# Changing an antibody Fv against a BLUF domain-containing protein

The surface this antibody covers on its target, a BLUF domain-containing protein from Flavobacteriaceae, runs from the end of a helix through a charged loop into a largely hydrophobic strand, with other loops at its edges.

Target sequence: MKCVLYISKALKSFRTDDLKHLSTTSTINNQKKGISGYLYFENNCFLQYMEGEANIIDEMVDKISHDERHELLALIEKKDLTKRRFPDWGMKNIAELMFNNSTIETTIIQTMSIFGENHLNISKNTQDELFKLMDDLAKVSQKA

Starting Fv: VH: EVQLVQSGAEVKKPGASVKVSCKASGYNVEFSFMHWVRQAPGQGLEWMGRIHFFGGRTNYAQKFQGRVTMTRDTSISTAYMELSRLRSDDTAVYYCARITKDYWGQGTLVTVSS VL: QSVLTQPPSVSEAPRQRVTISCSGSSSKMEDMDVHWYQQLPGKAPKLLIYYDDERPAGVSDRFSGSKSGTSASLAISGLQSEDEADYYCAAVDHDLYTVVFGGGTKLTVL

Predicted complex (target, then binder):
Amino acid sequence: MKCVLYISKALKSFRTDDLKHLSTTSTINNQKKGISGYLYFENNCFLQYMEGEANIIDEMVDKISHDERHELLALIEKKDLTKRRFPDWGMKNIAELMFNNSTIETTIIQTMSIFGENHLNISKNTQDELFKLMDDLAKVSQKA
Amino acid sequence: EVQLVQSGAEVKKPGASVKVSCKASGYNVEFSFMHWVRQAPGQGLEWMGRIHFFGGRTNYAQKFQGRVTMTRDTSISTAYMELSRLRSDDTAVYYCARITKDYWGQGTLVTVSS
Amino acid sequence: QSVLTQPPSVSEAPRQRVTISCSGSSSKMEDMDVHWYQQLPGKAPKLLIYYDDERPAGVSDRFSGSKSGTSASLAISGLQSEDEADYYCAAVDHDLYTVVFGGGTKLTVL
Repeated sequence: MKCVLYISKALKSFRTDDLKHLSTTSTINNQKKGISGYLYFENNCFLQYMEGEANIIDEMVDKISHDERHELLALIEKKDLTKRRFPDWGMKNIAELMFNNSTIETTIIQTMSIFGENHLNISKNTQDELFKLMDDLAKVSQKA
Repeated sequence: EVQLVQSGAEVKKPGASVKVSCKASGYNVEFSFMHWVRQAPGQGLEWMGRIHFFGGRTNYAQKFQGRVTMTRDTSISTAYMELSRLRSDDTAVYYCARITKDYWGQGTLVTVSS
Repeated sequence: QSVLTQPPSVSEAPRQRVTISCSGSSSKMEDMDVHWYQQLPGKAPKLLIYYDDERPAGVSDRFSGSKSGTSASLAISGLQSEDEADYYCAAVDHDLYTVVFGGGTKLTVL
């Protein structure tokens, strides 16, 4: 299995209703493809994590990256994933997360945005730290 | 400040090929797209295709499929467009552009004459 | 594959309002995003409107866009002599990842 974590800036305006529709549609489609993950939206920025079979994840990254309605800022990936972080989720409702105070998602977005906006490569160690934050996020999300 | 700087004007004979370069500066090209648009003298804008710097995948207008090849070199922030089997009606100014941003190259005149 | 039809030319007096149309030949236009570009003589095109009706930073609010059905429109209010230019619509197909430009409209301010 493989996982990917990316942030992107929405170039098109998104309202709360648009975000709820996106979340519902993504959850249904991802479950059919064996994709699990996490979707978060704050300050016109998407944070998305996806995990699943490597070829399916590669196809999804290709499709999402070809969509010029948003601009990727940074993307990291990890091969050889042995255990899912979000085994029971396809793609969760991001409207619920918009109304919650979330330090973990904000930290991930701020960190990856600094590297993307300043044209800096994200080091292996920093990528490992970001994926550890995804581990923490998965634990917190299970208790909810 | 974002800049797209293209290679200089070229004169070609029918049947030849031309390769135009577009060097980007002032932003991170890694996940960006580069579009190529041409304009024949006195004519409108015509989309040729796009390339995604991440992975190098391309989408071409049907009219140019089989004659156009778009490539990029991320390490020098440069995109390339190559058009083969040139005809006189390929005489045009060729632009590189980020079509959803206000960034267009200065244009490259390619003249195809015998 | 879609053809975008624009009037070849429009003209209007200073300080007046003009509308430039961009008509698609198929209902797929409803699912496409329309962008508008201004081209001054001898210059590269400049983005005026993107995503049907959104205005990029630095573009005057005299320019506005709309889309309905198979047609899109660019409106320019308070016409000035520096608005004399060619104007192009472009439609983006998000399924095919292709772009089509309209034929262009020459605006004259008389």

Each effect reported here rests on a prediction of the interface, so structures and outcomes alike are computed, not measured. Numbering is sequential along each chain and follows no antibody scheme. Each design is made from, and compared with, the baseline, meaning the best design so far.

## Tyrosine in place of heavy-chain Asn28

As a result of this change, predicted affinity decreases. Asn28, in CDR-H1, rests against target His119 and hydrogen-bonds to it through its own backbone. The tyrosine variant has no reliable modelled pose, so poor accommodation of the larger ring is only a guess.

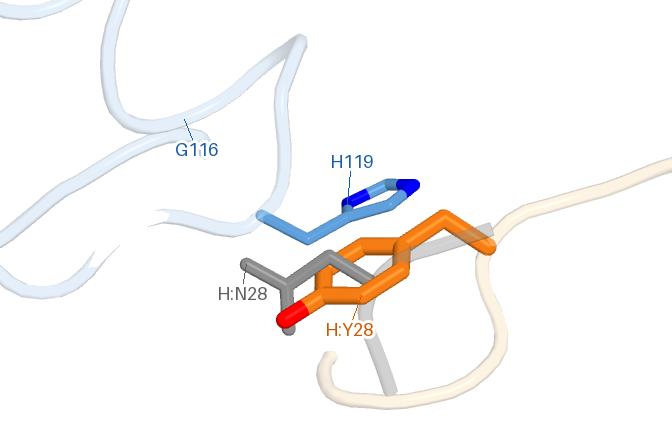
Tyrosine (orange) in place of heavy-chain Asn28 (gray), with target Gly116 and His119 (blue). Each close-up shows one of several predicted models, with close polar atoms joined by dashes; the discussion ignores those that don't recur across predictions.

## Serine and leucine in place of heavy-chain Gly26 and Phe31, asparagine in place of light-chain Asp33

Relative to the baseline, these changes seem to disfavor complex formation in the prediction. Phe31, in CDR-H1, lies along the target strand from Leu72 to Leu75, whereas Gly26 has no lasting contact and Asp33 only grazes target Arg69. Losing the ring is the likeliest cause, but the variant cannot be placed with confidence.

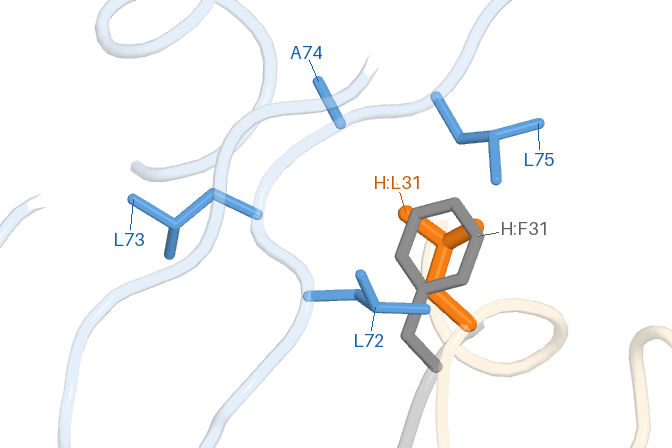
Leucine in place of heavy-chain Phe31, beside target Leu72 to Leu75.

## Methionine in place of heavy-chain Phe31

In summary, methionine here is a predicted setback. No dependable pose emerges, but this time the change stands alone. Methionine is hydrophobic too, which suggests that the target strand prefers a broad, rigid ring to a flexible chain.

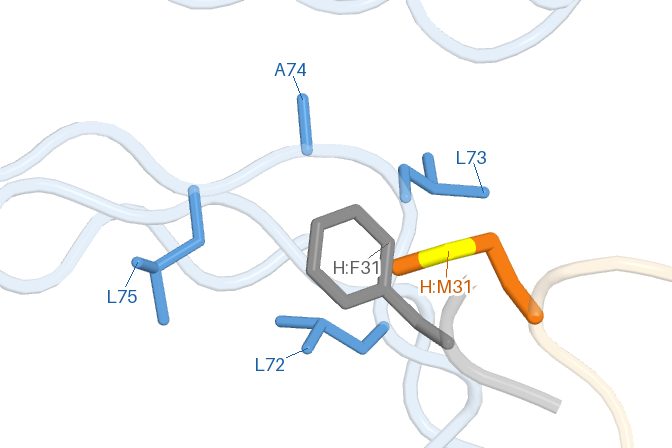
Methionine in place of heavy-chain Phe31, beside target Leu72 to Leu75.

## Aspartate and serine in place of heavy-chain Asn28 and Phe31, asparagine in place of light-chain Asp33

Under this variant, interaction with the target is predicted to be disfavored. Small, polar serine probably cannot cover the strand as Phe31 does, and aspartate adds a charge at the position facing target His119. The pose is uncertain, and the effects cannot be separated.

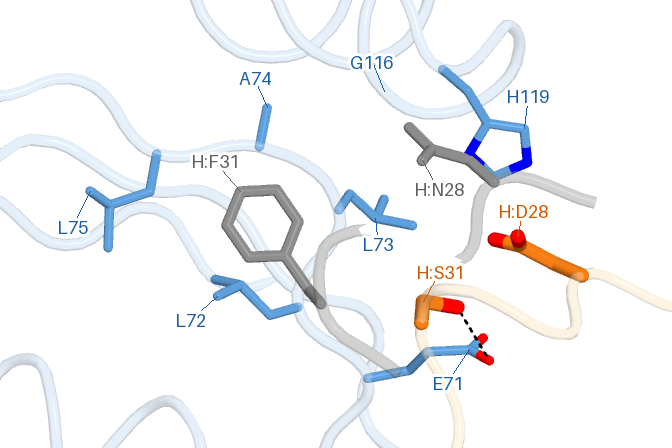
Serine and aspartate in place of heavy-chain Phe31 and Asn28, near target Glu71 to Leu75 and His119.

## Tryptophan in place of heavy-chain Asn59

Tryptophan at this CDR-H2 position is expected to leave affinity intact. Asn59 only brushes target His66, while the indole packs against it, and other heavy-chain residues gain contacts with target His66, Glu68 and His119. The extra contact brings no evident benefit, so the starting Fv remains the baseline.

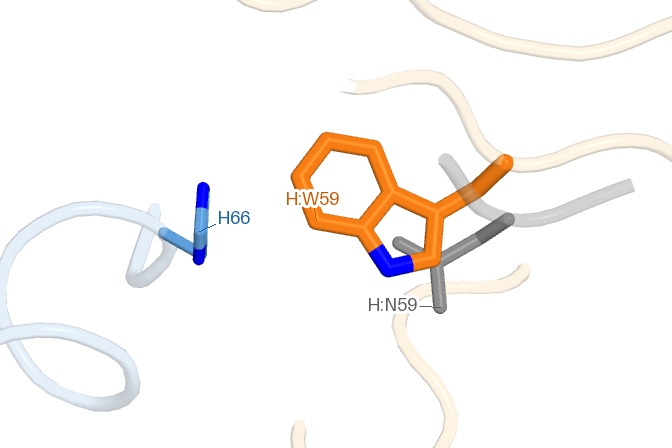
Tryptophan in place of heavy-chain Asn59, beside target His66.

## Glycine, isoleucine and serine in place of heavy-chain Tyr27, Phe54 and Lys101

As a result of these changes, computed affinity falls. Lys101, in CDR-H3, forms a salt bridge with target Glu71 that serine cannot reproduce, while Tyr27 and Phe54 have little contact to lose. The missing charge is a plausible cause, as is a loop loosened by glycine, but there is no trustworthy pose to check.

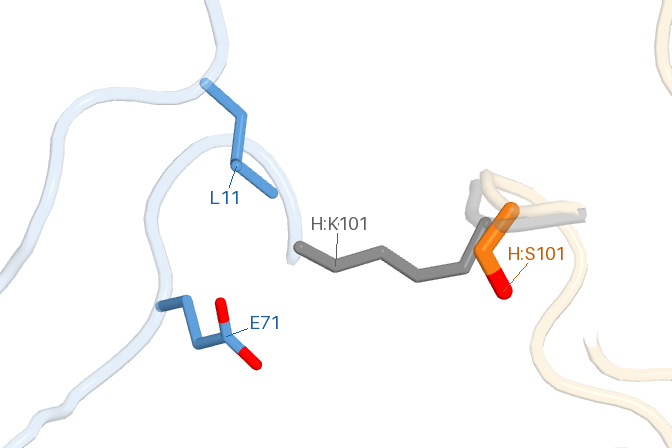
Serine in place of heavy-chain Lys101, laid onto the earlier pose, with target Leu11 and Glu71.

## Leucine in place of heavy-chain His52

Relative to the baseline, leucine seems to favor formation of the modelled complex. His52, in CDR-H2, sits against target Ser65, while leucine reaches both Ser65 and His66 at the helix end. Light-chain Glu54 also gains packing against target Ser13. A branched, nonpolar side chain may fit the helix more snugly and costs less to strip of water. This design becomes the baseline.

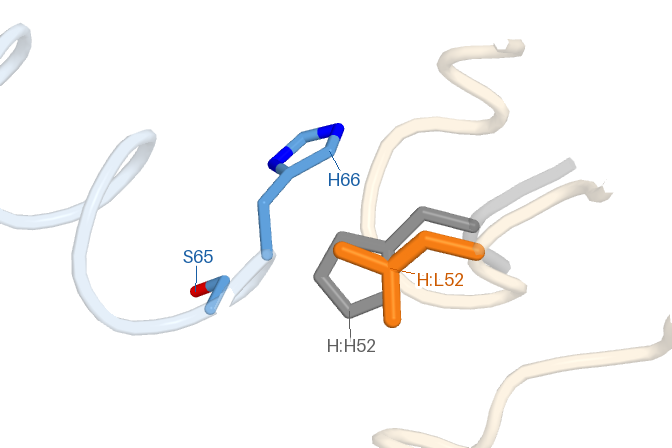
Leucine in place of heavy-chain His52, beside target Ser65 and His66.

## Isoleucine and tyrosine in place of heavy-chain Phe33 and Phe54, threonine in place of light-chain Val99

Taken together, these changes are a large predicted improvement. Ile33 keeps the contacts of Phe33 with target His66 and Glu68. Tyr54 skims target Val61 and Ser65, as Phe54 does, and now Leu75 as well. Light-chain position 99 makes no steady contact either way.

Elsewhere, heavy-chain Arg50 settles against target His66, and heavy-chain Lys101 against target Leu11. The interface may be seating more closely, though no single change can take the credit. All three are carried into the baseline.

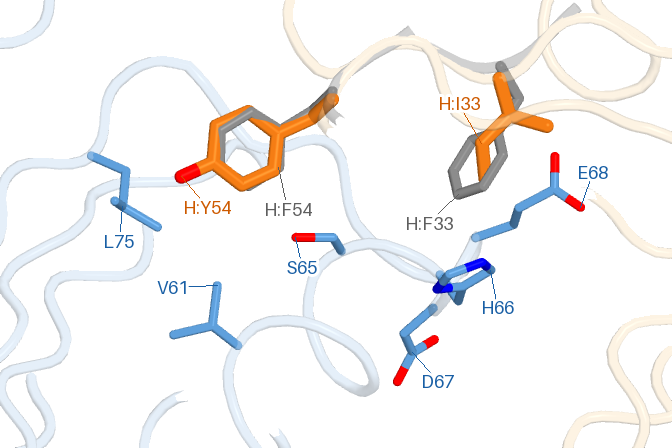
Isoleucine and tyrosine in place of heavy-chain Phe33 and Phe54, near target Val61, Ser65, His66, Glu68 and Leu75.

## Isoleucine in place of light-chain Val92

Under this variant, the predicted interaction is essentially unaffected. Neither side chain at this CDR-L3 position makes lasting contact with the target, which probably explains why, although heavy-chain Thr100 gains packing against target Glu68. The baseline keeps valine.

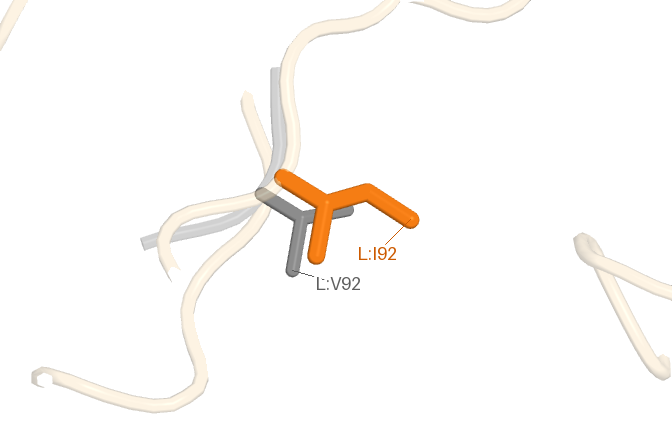
Isoleucine in place of light-chain Val92, with no target residue close enough to draw.

## Glutamine and asparagine in place of heavy-chain His35 and Leu52, asparagine in place of light-chain Asp33

These changes are expected to lower affinity sharply. Gln35 preserves the hydrogen bond to target Glu68, but Asn52 trades packing against target Ser65 and His66 for hydrogen bonds to Ser65. Light-chain Asp33 forms a salt bridge with target Lys12 in the current baseline, and neutral asparagine loses it. Packing against target Leu11 and Ser13 also thins. The new hydrogen bonds apparently do not repay these losses.

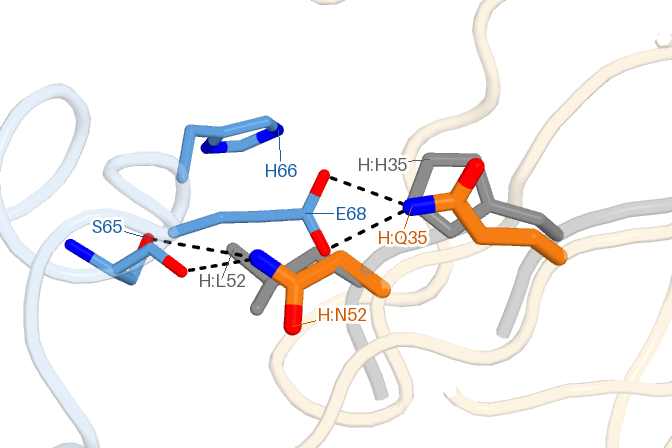
Asparagine and glutamine in place of heavy-chain Leu52 and His35, near target Ser65, His66 and Glu68.

## Valine, glutamate and leucine in place of heavy-chain Tyr27, Asn28 and Phe31

As a result of these CDR-H1 changes, predicted affinity drops steeply. Val27, like tyrosine, hardly meets target His119. Glu28 still leans on His119 but loses the hydrogen bonds to it and to the backbone of target Gly116. Leu31 reaches target Leu72 and Ala74 but no longer Leu73 or Leu75. Both losses probably matter, despite a new hydrogen bond from heavy-chain Tyr54 to target Glu77.

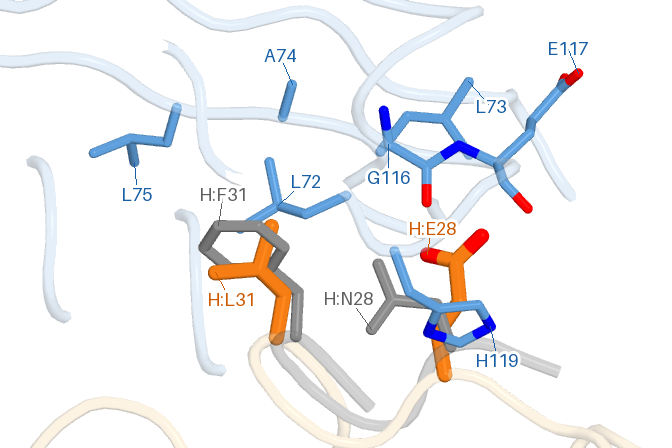
Leucine and glutamate in place of heavy-chain Phe31 and Asn28, near target Leu72 to Leu75, Gly116 and His119.

## Methionine and threonine in place of heavy-chain Phe31 and Leu52, methionine in place of light-chain Tyr50

Compared with the baseline, this design is predicted to disfavor complex formation. Met31 lets go of target Leu73 and Leu75, Thr52 keeps the helix contacts, and framework Met50 loses a faint touch on target Leu11. Heavy-chain Asn28 and Tyr54 gain contacts without making up the difference. Reduced strand coverage fits the earlier result for Met31 alone.

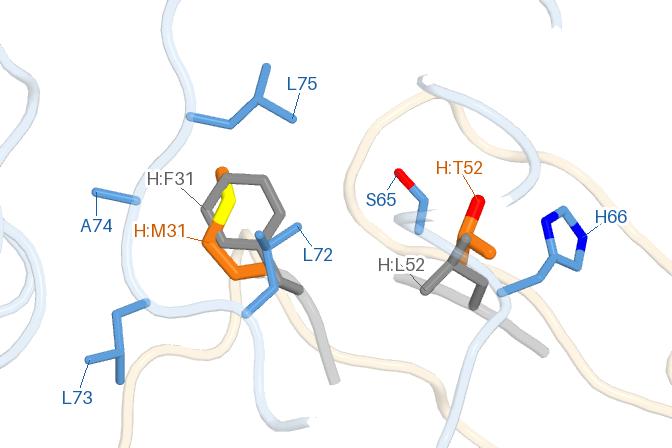
Methionine and threonine in place of heavy-chain Phe31 and Leu52, near target Ser65, His66 and Leu72 to Leu75.

## Isoleucine and asparagine in place of heavy-chain Tyr27 and Phe31, alanine in place of light-chain Tyr50

The prediction for this set amounts to a large setback. Asn31 touches target Leu72 and hydrogen-bonds to its backbone, but gives up Leu73 to Leu75. The other changes remove only glancing contacts with target His119 and Leu11, though the tyrosines might also support the antibody's loops. A hydrogen bond seems a poor exchange for broad nonpolar packing.

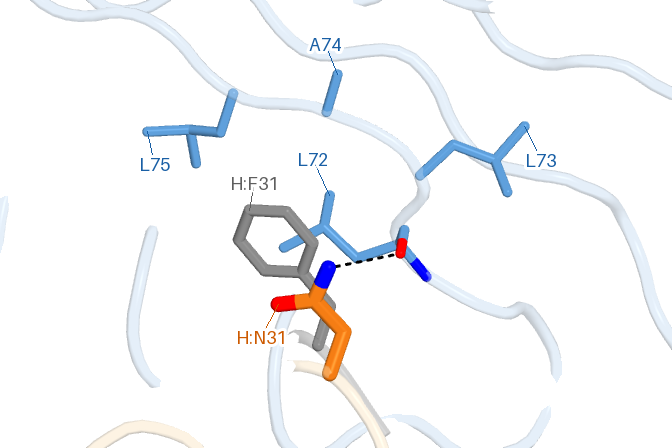
Asparagine in place of heavy-chain Phe31, beside target Leu72 to Leu75.

## Arginine in place of heavy-chain Asn28, arginine and serine in place of light-chain Tyr51 and Glu54

Under this variant, interaction is expected to be strongly disfavored. Arg28 hydrogen-bonds to the target backbone at Leu73, Phe115 and Gly116. In CDR-L2, however, Arg51 loses tyrosine's contacts with target Leu11 and the Glu68 backbone, and Ser54 loses glutamate's hold on target Ser13. Arg51 also puts positive charge beside target Lys12 and Arg69, which may repel it. Salt bridges disappear between heavy-chain Arg98 and target Glu71, and between light-chain Asp33 and target Lys12.

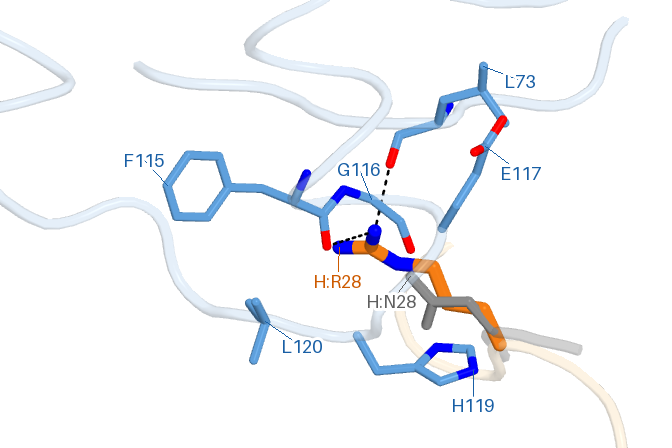
Arginine in place of heavy-chain Asn28, near target Leu73, Phe115, Gly116 and His119.

## Histidine, asparagine and proline in place of heavy-chain Phe31, Arg50 and Thr100

This combination is expected to lower affinity. His31 is aromatic but smaller and more polar than phenylalanine, and it retains only target Leu72. Asn50 loses arginine's salt bridge with target Glu68 and its contacts with His66, while position 100 stays marginal. Either main loss could account for the result.

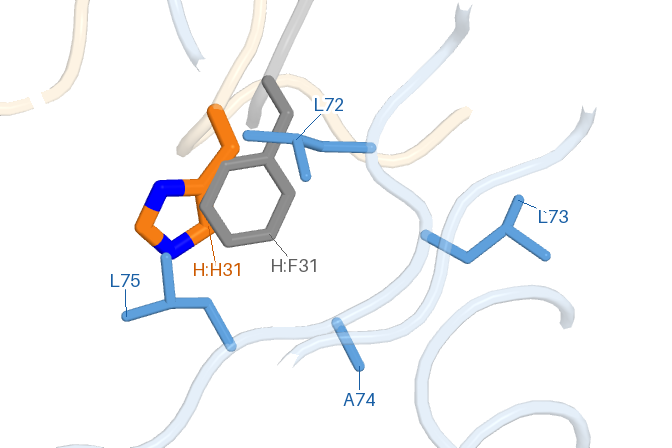
Histidine in place of heavy-chain Phe31, beside target Leu72 to Leu75.

## Isoleucine in place of heavy-chain Phe31, tyrosines in place of heavy-chain Leu52 and Asn59

As a result of these changes, predicted affinity decreases greatly. No convincing pose is available to explain it. Isoleucine may cover the target strand poorly, and the added rings could crowd target Ser65 and His66.

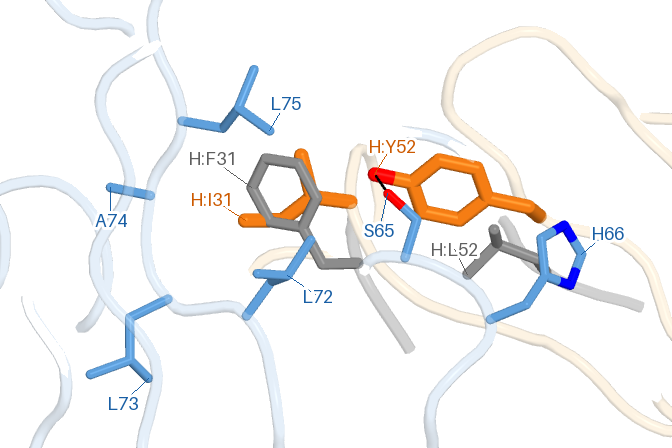
Isoleucine and tyrosine in place of heavy-chain Phe31 and Leu52, near target Ser65, His66 and Leu72 to Leu75.

## The resulting design

The best design overall carries heavy-chain Ile33, Leu52 and Tyr54 with light-chain Thr99. It is predicted to do far better than the starting Fv, with moderate confidence in the modelled interface.

Final Fv: VH: EVQLVQSGAEVKKPGASVKVSCKASGYNVEFSIMHWVRQAPGQGLEWMGRILFYGGRTNYAQKFQGRVTMTRDTSISTAYMELSRLRSDDTAVYYCARITKDYWGQGTLVTVSS VL: QSVLTQPPSVSEAPRQRVTISCSGSSSKMEDMDVHWYQQLPGKAPKLLIYYDDERPAGVSDRFSGSKSGTSASLAISGLQSEDEADYYCAAVDHDLYTTVFGGGTKLTVL

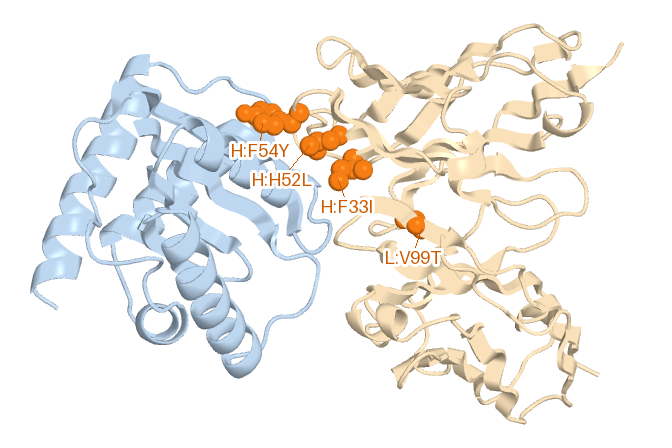
The whole final complex, with the target pale blue, the binder pale orange and the changed side chains as orange spheres.

## What this target wants from a binder

The predictions favor phenylalanine at heavy-chain position 31, spanning target Leu72 to Leu75. Every design replacing it fares worse, although only methionine is tested alone. Against target Ser65 and His66, they favor a medium-sized nonpolar side chain, leucine, at heavy-chain position 52. Heavy-chain Ile33 and Tyr54 with light-chain Thr99 are supported only as a group.

Around this packing, the favored design matches the target's charges: heavy-chain Arg50 with Glu68, Arg57 with Asp62, Arg98 and Lys101 with Glu71, and light-chain Asp33 with Lys12. Heavy-chain Asn28 holds one edge at target Gly116 and His119, and light-chain Tyr51 and Glu54 hold another at target Leu11 to Ser13. Apart from Asn28, the evidence for these comes only from contacts or combined changes.

The predictions argue against removing those charge partners, placing a positive residue near target Lys12 and Arg69, putting tyrosine at heavy-chain position 28, or trading nonpolar packing on the strand and helix for extra hydrogen bonds.